# A helical minibinder against the thioesterase PaaI

The surface covered by this binder runs from the N-terminal helix of the target, across the end of a second helix, to a nearby strand and the C-terminal tail. It mixes hydrophobic side chains with exposed backbone and basic residues. The target is the acyl-coenzyme A thioesterase PaaI from Selenomonadaceae, and the binder has 63 residues in three helices.

Target: MKQFNQDNMKSISDYINNFYEDNPFTKHLGVDIVSIDKGNVCVSLTIKHEHTNVYGIAHGGVIMSLCDMAMGAACLSVGKKVVTLDFNINILKSIDMEDVAIVKGIIIHNGRSTVVAECEVFNKDNKLCAKARGTFFVIGRLASE

Starting binder: SKSPEQIDDENYFDTLEGYFRLFLKLGNKQSAREFLDEMEAINAKYQLEYMKEIVAELRKELQ

Backbone model:
């Protein structure tokens, strides 16, 4: 098969979903994984009181965590286990309580030792709220160890 | 220096290794073998030492 079929992609997606669902940090935030495709991941988080800063808008650290997670999952979707090496973000628009952070991570460079990914964050009205880029260091293959 | 095509193929070889590992762990030897077949086709094209080593290892693990 020149590419994996839909059943194979579903198995990969299910594994990645379960990998994150077992993670206490992911569960604590309440993140929903919307979709996982090869090199392309979408996650979302409804902003609740516990996610807000002193002004009642989404904490910058929460937005950063969502981006790191989306980009890390995108790395898994291309077969690689990674740790974050470098991460930069510009938060362009606040996200209010009860709004949603919709986070789309994509692979830019699927390298042998490093993977580069980008991430964009949108609110419920599809307005761009943040943009991030990260470099990830490869520590293994998907499902190894 | 490597061509863009070789770079893409080497990156895809690494992705396929990850998929092989997952499907072997899941007990789906049919899908794992299909991924290894693609890796072997890439290996035949470039015949790099690391590719030969990985393919040989994965072939044994599929036994």
């Amino acid at each position: 098969m020149k590419q994996f079929n839909q059943d194979n992609m579903k198995s990969i997606s299910d594994y990645i979903n379960n990998f994150y669902e077992d993670n206490p940090f992911t569960k604590h935030l309440g993140v929903d994984i919307v979709s996982i495709d090869k090199g392309n991941v979408c996650v979302s988080l409804t902003i609740k009181h516990e996610h807000t800063n002193v002004y009642g808008i989404a904490h910058g650290g929460v937005i950063m965590s969502l981006c790191d997670m989306a980009m890390g999952a995108a790395c898994l979707s291309v077969g690689k286990k990674v740790v974050t090496l470098d991460f930069n973000i510009n938060i362009l628009k606040s996200i209010d309580m009860e709004d949603v952070a919709i986070v789309k991570g994509i692979i830019i460079h699927n390298g042998r030792s490093t993977v580069v990914a980008e991430c964009e964050v949108f609110n419920k009205d599809n307005k761009l709220c943040a943009k991030a880029r990260g470099t990830f260091f490869v520590i293994g293959r998907l499902a190894s160890e | 220096s490597k061509s863009p095509e070789q770079i893409d193929d080497e990156n895809y070889f690494d992705t396929l290794e990850g998929y092989f590992r997952l499907f072997l762990k899941l007990g789906n030897k049919q899908s794992a073998r299909e991924f290894l077949d693609e890796m072997e086709a890439i290996n035949a094209k470039y015949q790099l030492e690391y590719m030969k080593e990985i393919v040989a290892e994965l072939r044994k693990e599929l036994q």

All structures and binding outcomes here were computed, and none has been measured.

In the starting model, binder helix 1 made most of the contacts. Its Y19, L22 and F23 gathered around target I12, its D14 and E17 formed salt bridges with target R141, and its N11 and T15 hydrogen-bonded to target N110. From helix 2, S31 and F35 reached target N8. A script made each mutant from the best design so far, and every outcome is relative to that design. Substitutions always refer to the binder.

## Helix 1 beside the target's strand and tail

N11E seemed to enhance predicted affinity. The asparagine had hydrogen-bonded to the backbone of target N110, whereas the glutamate only rested against that residue. However, binder D14 gained a salt bridge with target K80, and binder R21 reached target R141. Extra negative charge probably suited this basic neighbourhood, and the substitution was kept.

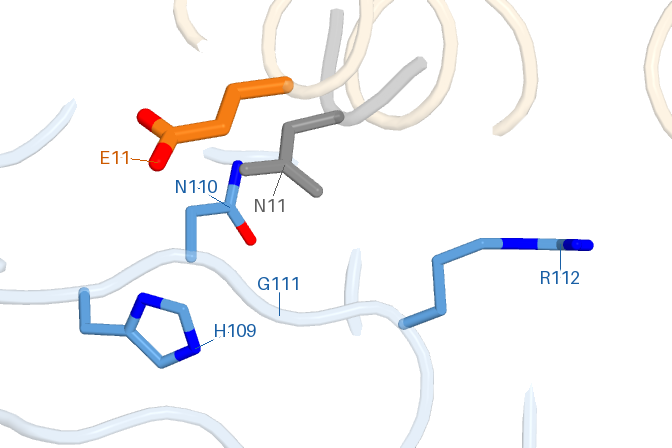
N11E beside target N110 and R112, with the old side chain in gray, the new one in orange and target residues in blue. Only one of the repeated predictions is pictured each time, with dashes for its possible hydrogen bonds; the discussion ignores those that don't recur across predictions.

G18E/N43A/V55T rendered the binder more potent in the prediction. In helix 1, G18 had only grazed the target, but glutamate lay against target G79 and formed a salt bridge with target R141, which binder E17 let go. Positions 43 and 55, in helices 2 and 3, made no steady contact before or after. E18 was the likeliest contributor, though this mutant did not isolate it. All three substitutions were carried forward.

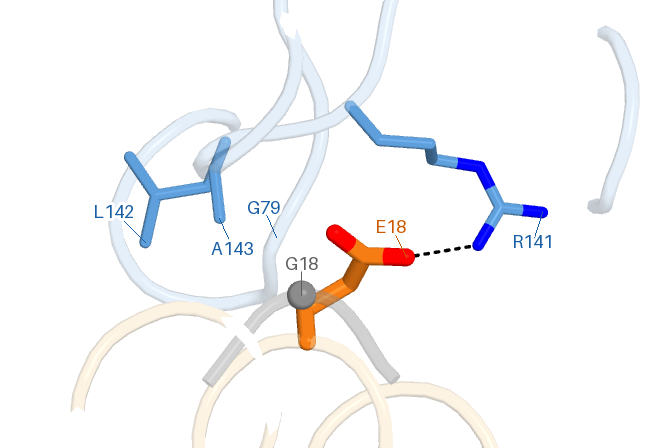
G18E with target G79, R141, L142 and A143.

E11D/E18A produced much looser computed binding. The shorter aspartate lost a hydrogen bond to the backbone of target N110, which E11 made in the best design so far. Alanine still touched target G79 but could not pair with target R141. Either loss could have mattered, and the mutant was dropped.

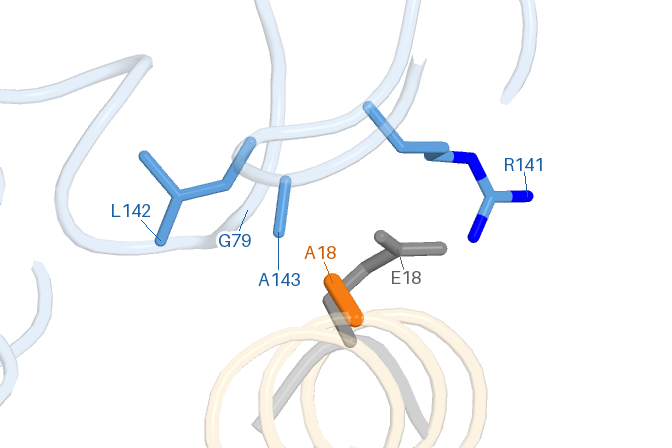
E18A with target G79, R141, L142 and A143.

## The shared face of helices 1 and 2

Introducing D9S/D14E/F23N gave a steep decline in predicted binding. D9 had paired with target K2, D14 with target K80 and R141, and F23 had covered target N8, S11 and I12. The mutant could not be placed reliably, so I could only infer that removing a charge and an aromatic ring was costly.

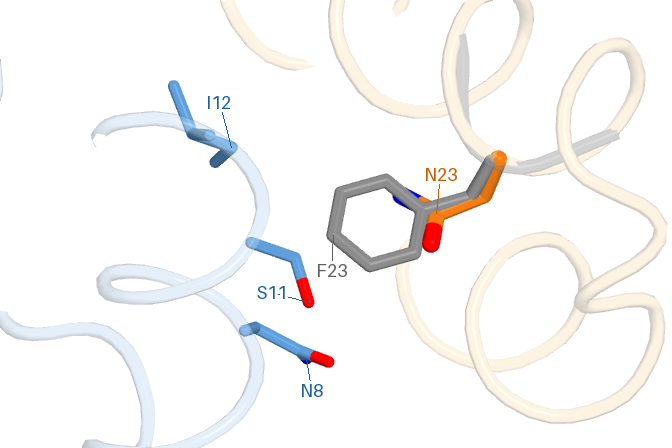
F23N laid onto the earlier pose, near target N8, S11 and I12.

D14K/F35Y strongly disfavored binding in the model, leaving no trustworthy pose. Lysine put a positive charge where aspartate had bridged target K80 and R141, inviting repulsion. Tyrosine added a hydroxyl to a helix 2 ring that had sat against target F4 and N8. The two effects could not be separated.

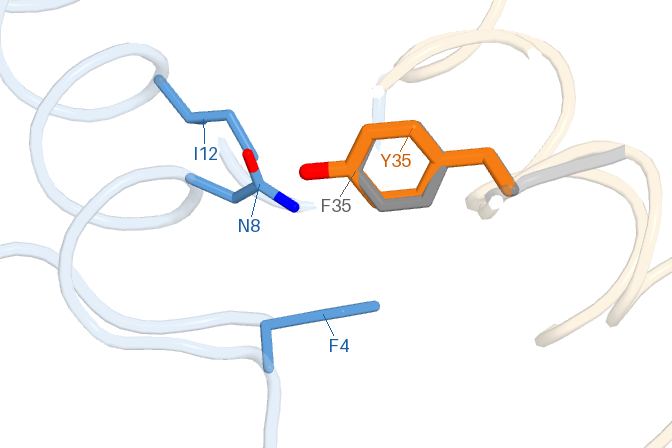
F35Y laid onto the earlier pose, near target F4, N8 and I12.

E18T seemed to diminish predicted affinity sharply. Threonine touched target G79 and L142 and even hydrogen-bonded to target R141, but the salt bridge was gone. As a single substitution, it suggested that this position needed the charge or reach of glutamate, and that a short polar group was not enough.

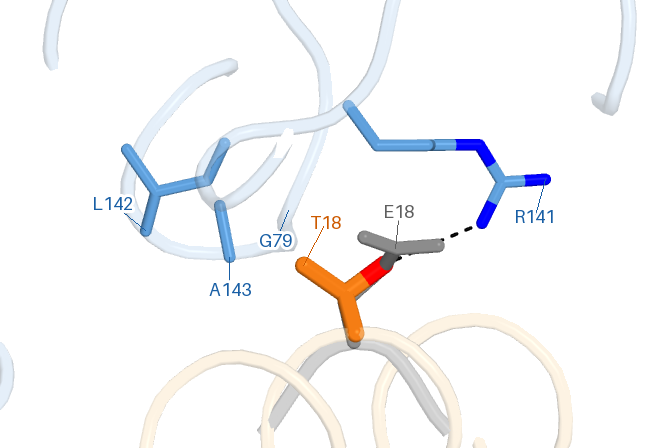
E18T with target G79, R141, L142 and A143.

L26T/S31K was predicted to render the binder far less potent, and its placement became uncertain. L26 had made no steady contact, while S31 had hydrogen-bonded to target N8. A long lysine may have fitted poorly there, or the β-branched threonine may have unsettled helix 1.

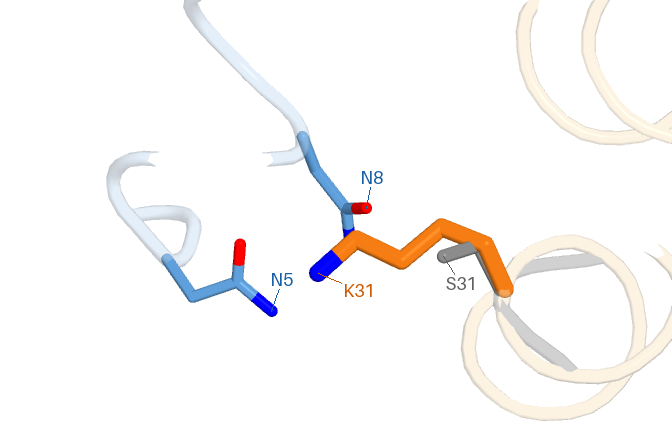
S31K laid onto the earlier pose, near target N5 and N8.

D14Q/Y19E/S31L produced far looser modelled binding, with no dependable pose. The substitutions removed the charge facing target K80 and R141, the ring lying on target F4 and I12, and the hydroxyl bonded to target N8. A carboxylate on that hydrophobic patch was one plausible problem among several.

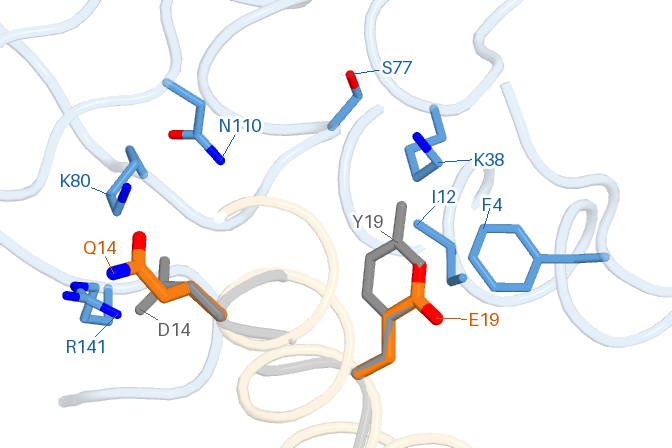
Y19E and D14Q laid onto the earlier pose, near target F4, I12, S77, K80 and R141.

With Y19S/F23Q came a large decline in predicted binding. Both rings had leaned on target I12, and Y19 had also hydrogen-bonded to the backbone of target S77. No convincing complex emerged, presumably because smaller polar side chains could not cover the same surface.

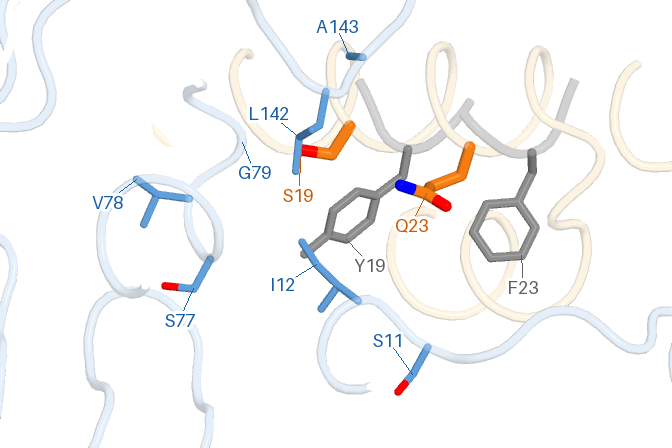
Y19S and F23Q with target S11, I12, S77 and L142.

Y12Q/E34H heavily disfavored computed binding and left the pose unresolved. Y12 in helix 1 had nestled against target K2, F4 and K38, whereas E34 in helix 2 had only brushed target N8. I suspected the lost ring, although the mutant also gave up a negative charge.

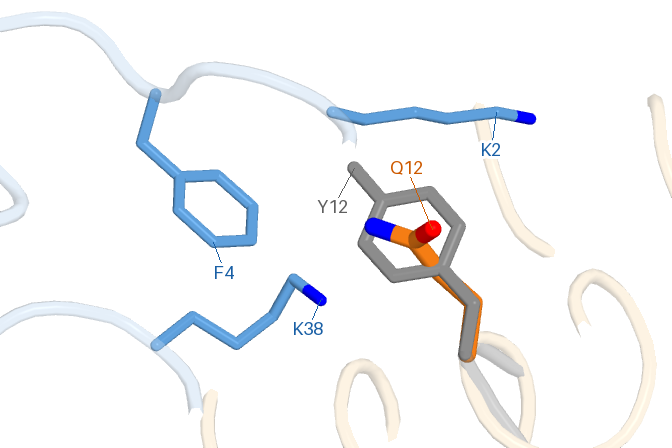
Y12Q laid onto the earlier pose, near target K2, F4 and K38.

Y12W/L22W/F23S seemed to diminish predicted affinity greatly, again without a reliable pose. L22 had fitted against target I12 and Y15. Tryptophan may have been too bulky there or at binder position 12, while serine removed the ring beside target S11 and I12. None of the mutants in this section was kept.

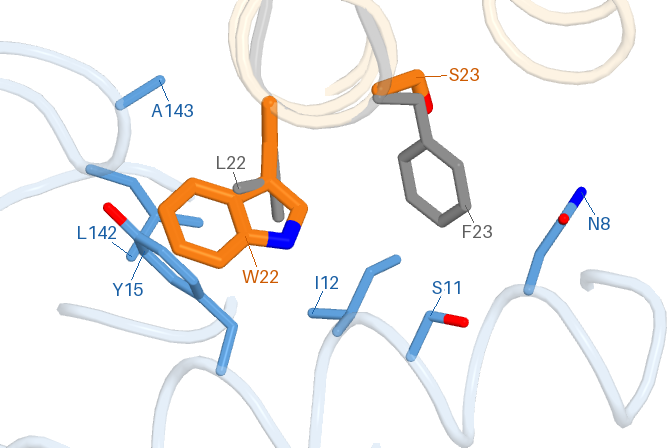
L22W and F23S laid onto the earlier pose, near target S11, I12, Y15 and L142.

## Helix 3

Y50W/I54R was predicted to render the binder more potent, and both substitutions were carried forward. Neither position touched the target steadily before or after, so direct contacts did not explain the gain. The pose shifted, however. Binder E18 gained a hydrogen bond to the backbone of target L142, and binder Y19 reached target Y15. Meanwhile, binder E11 drew back from target N110, and binder D14 lost its salt bridges. The pair may have altered how the helical bundle presented its binding face.

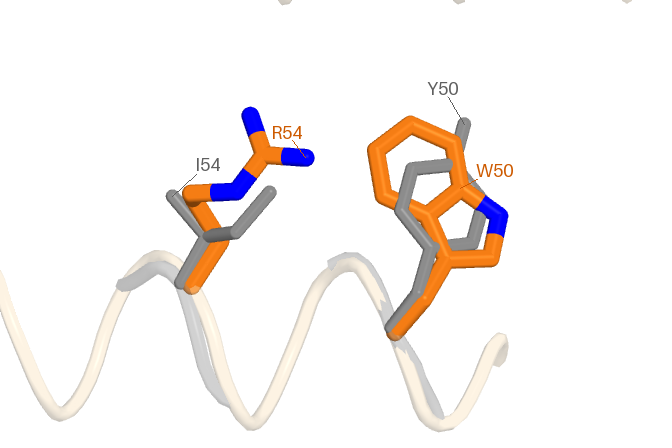
Y50W and I54R, with the old binder laid onto the new pose and no target residue close enough to draw.

## The hydrophobic centre and its rim

E18F/Y19F/E38R produced much looser computed binding, in a different pose. F18 lay on target Y15 and L142 but could not pair with target R141. Binder position 19 retained only target L142, losing target I12, Y15 and a hydrogen bond to the L76 backbone. E38 in helix 2 had hydrogen-bonded to target N5 and N8, whereas arginine paired with target D37. The new contacts apparently did not compensate.

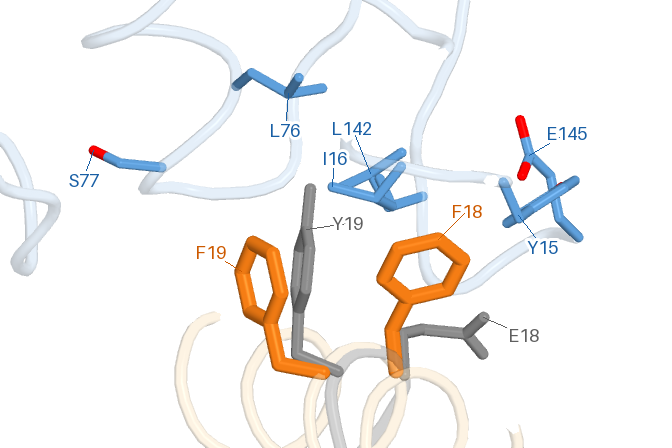
Y19F and E18F near target Y15, L76 and L142, with the old binder laid onto the new pose.

Introducing E5F/D8S/E38Y brought a decline in predicted binding. In a shifted pose, binder position 5, previously without a steady partner, reached target N40 and I106, and Y38 spread over target M1, F4, N5 and N8. The cost was the D8 salt bridge to target K38, although binder D9 took up that partner, and the E38 hydrogen bonds to target N5 and N8. Adding aromatic contacts did not guarantee a better design.

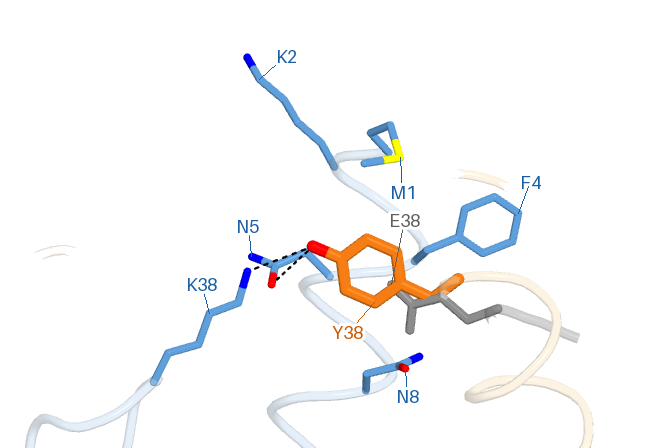
E38Y with target M1, F4, N5, N8 and K38.

Y19V/F35L disfavored binding in the model. Both rings had rested on target I12 and its neighbours. With smaller side chains the binder sat differently, V19 meeting target F19 and S77, and L35 meeting target K38. Hydrophobic character alone seemed insufficient to hold the earlier pose.

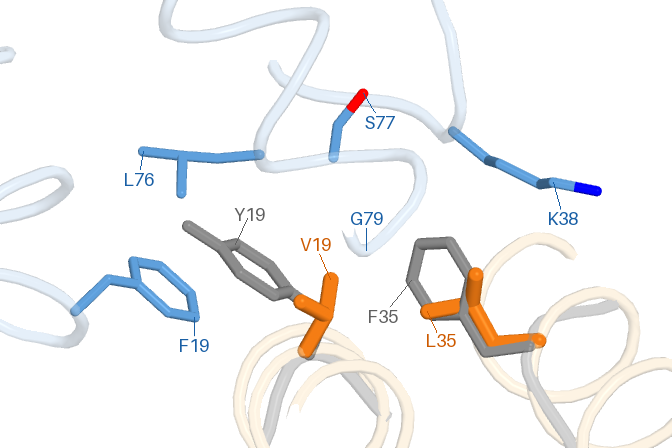
Y19V and F35L near target F19, K38 and S77, with the old binder laid onto the new pose.

L22M/K25E/K45P seemed to diminish predicted affinity severely, and no credible pose remained. L22 had sat among target Y15, L142 and A143, and K25 had hydrogen-bonded to the backbone of target A143. K45 had no steady contact, but proline could have disrupted helix 2, so any of the three might have been responsible.

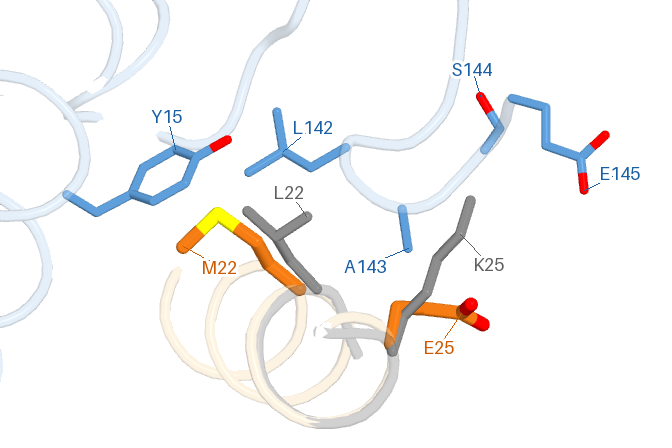
L22M and K25E laid onto the earlier pose, near target Y15, L142, A143 and E145.

L22F alone was predicted to render the binder far less potent. The complex could not be modelled with confidence, but since phenylalanine is also hydrophobic, shape was the likely problem. The space between target Y15 and the tail residues L142 and A143 appeared to suit leucine better than a rigid ring.

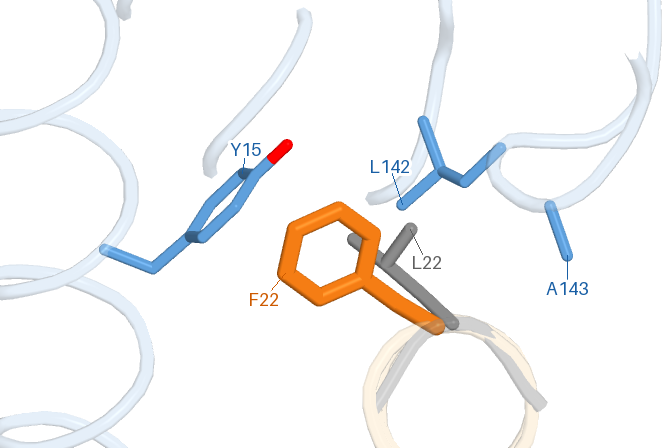
L22F laid onto the earlier pose, near target Y15, L142 and A143.

E11H/L26N produced far looser computed binding, with no settled placement. E11 now hardly reached target N110, while L26 had come to rest on target Y15. Losing that nonpolar contact was a plausible cause, though the lost charge or a weakened helix could also have contributed.

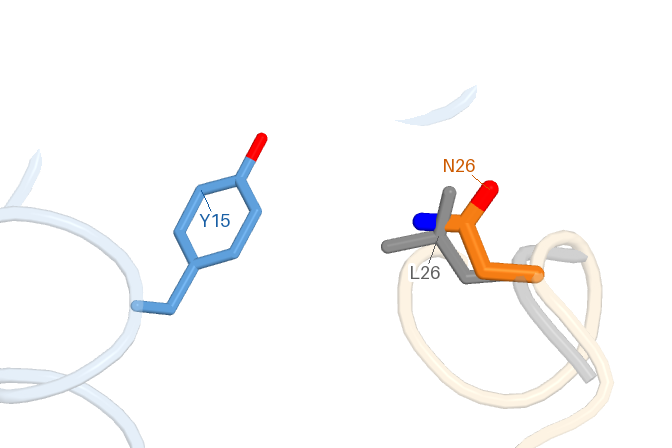
L26N laid onto the earlier pose, beside target Y15.

Introducing E5D gave essentially no shift in predicted binding. Neither acid, near the start of helix 1, held a steady contact with the target, and the loss of a hydrogen bond between binder E38 and target N5 had little apparent effect. The substitution was not kept.

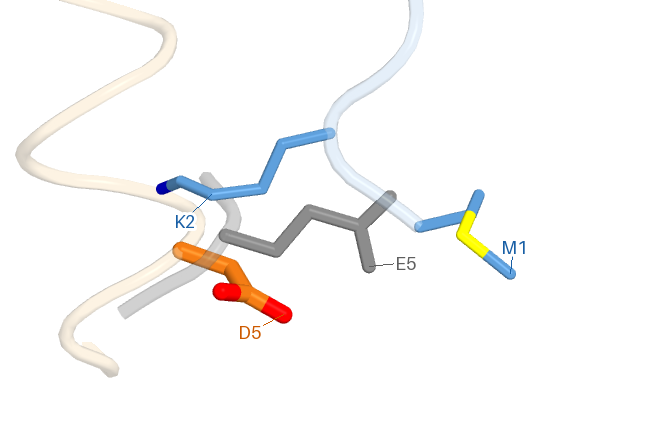
E5D with target M1 and K2.

## The whole interface

The best design overall carried N11E/G18E/N43A/Y50W/I54R/V55T. Its interface was modelled with confidence, and it was predicted to bind far better than the starting design.

Final binder: SKSPEQIDDEEYFDTLEEYFRLFLKLGNKQSAREFLDEMEAIAAKYQLEWMKERTAELRKELQ

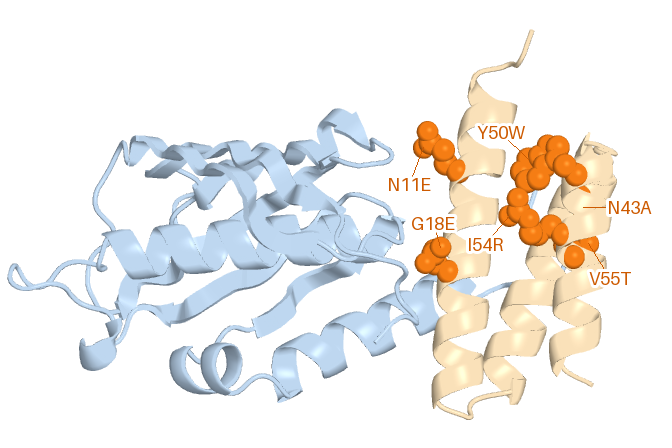
The final complex, with the target in pale blue, the binder in pale orange and side chains that differ from the start as orange spheres.

The predictions favored a hydrophobic centre fitted to target I12, Y15 and L142. The binder supplied it with aromatic rings at positions 19, 23 and 35 and leucines at 22 and 26. Beside that centre they favored glutamate at binder position 18, paired with target R141 and hydrogen-bonded to the tail's backbone. The evidence was cleanest for E18 and L22, each tested by a single substitution, while the other central positions were changed only in combination.

Around the rim, the favored design set binder D8 and Y12 against target K38, and binder E34 and E38 against target N8. Binder T15, Y19 and K25 hydrogen-bonded to the backbone of target V78, L76 and A143, respectively. The predictions argued against a short neutral residue at binder position 18, an aromatic ring at 22 and, less directly, small or polar replacements for the central rings. They also favored looking beyond the contact surface, since a pair of helix 3 substitutions improved predicted binding without steadily touching the target.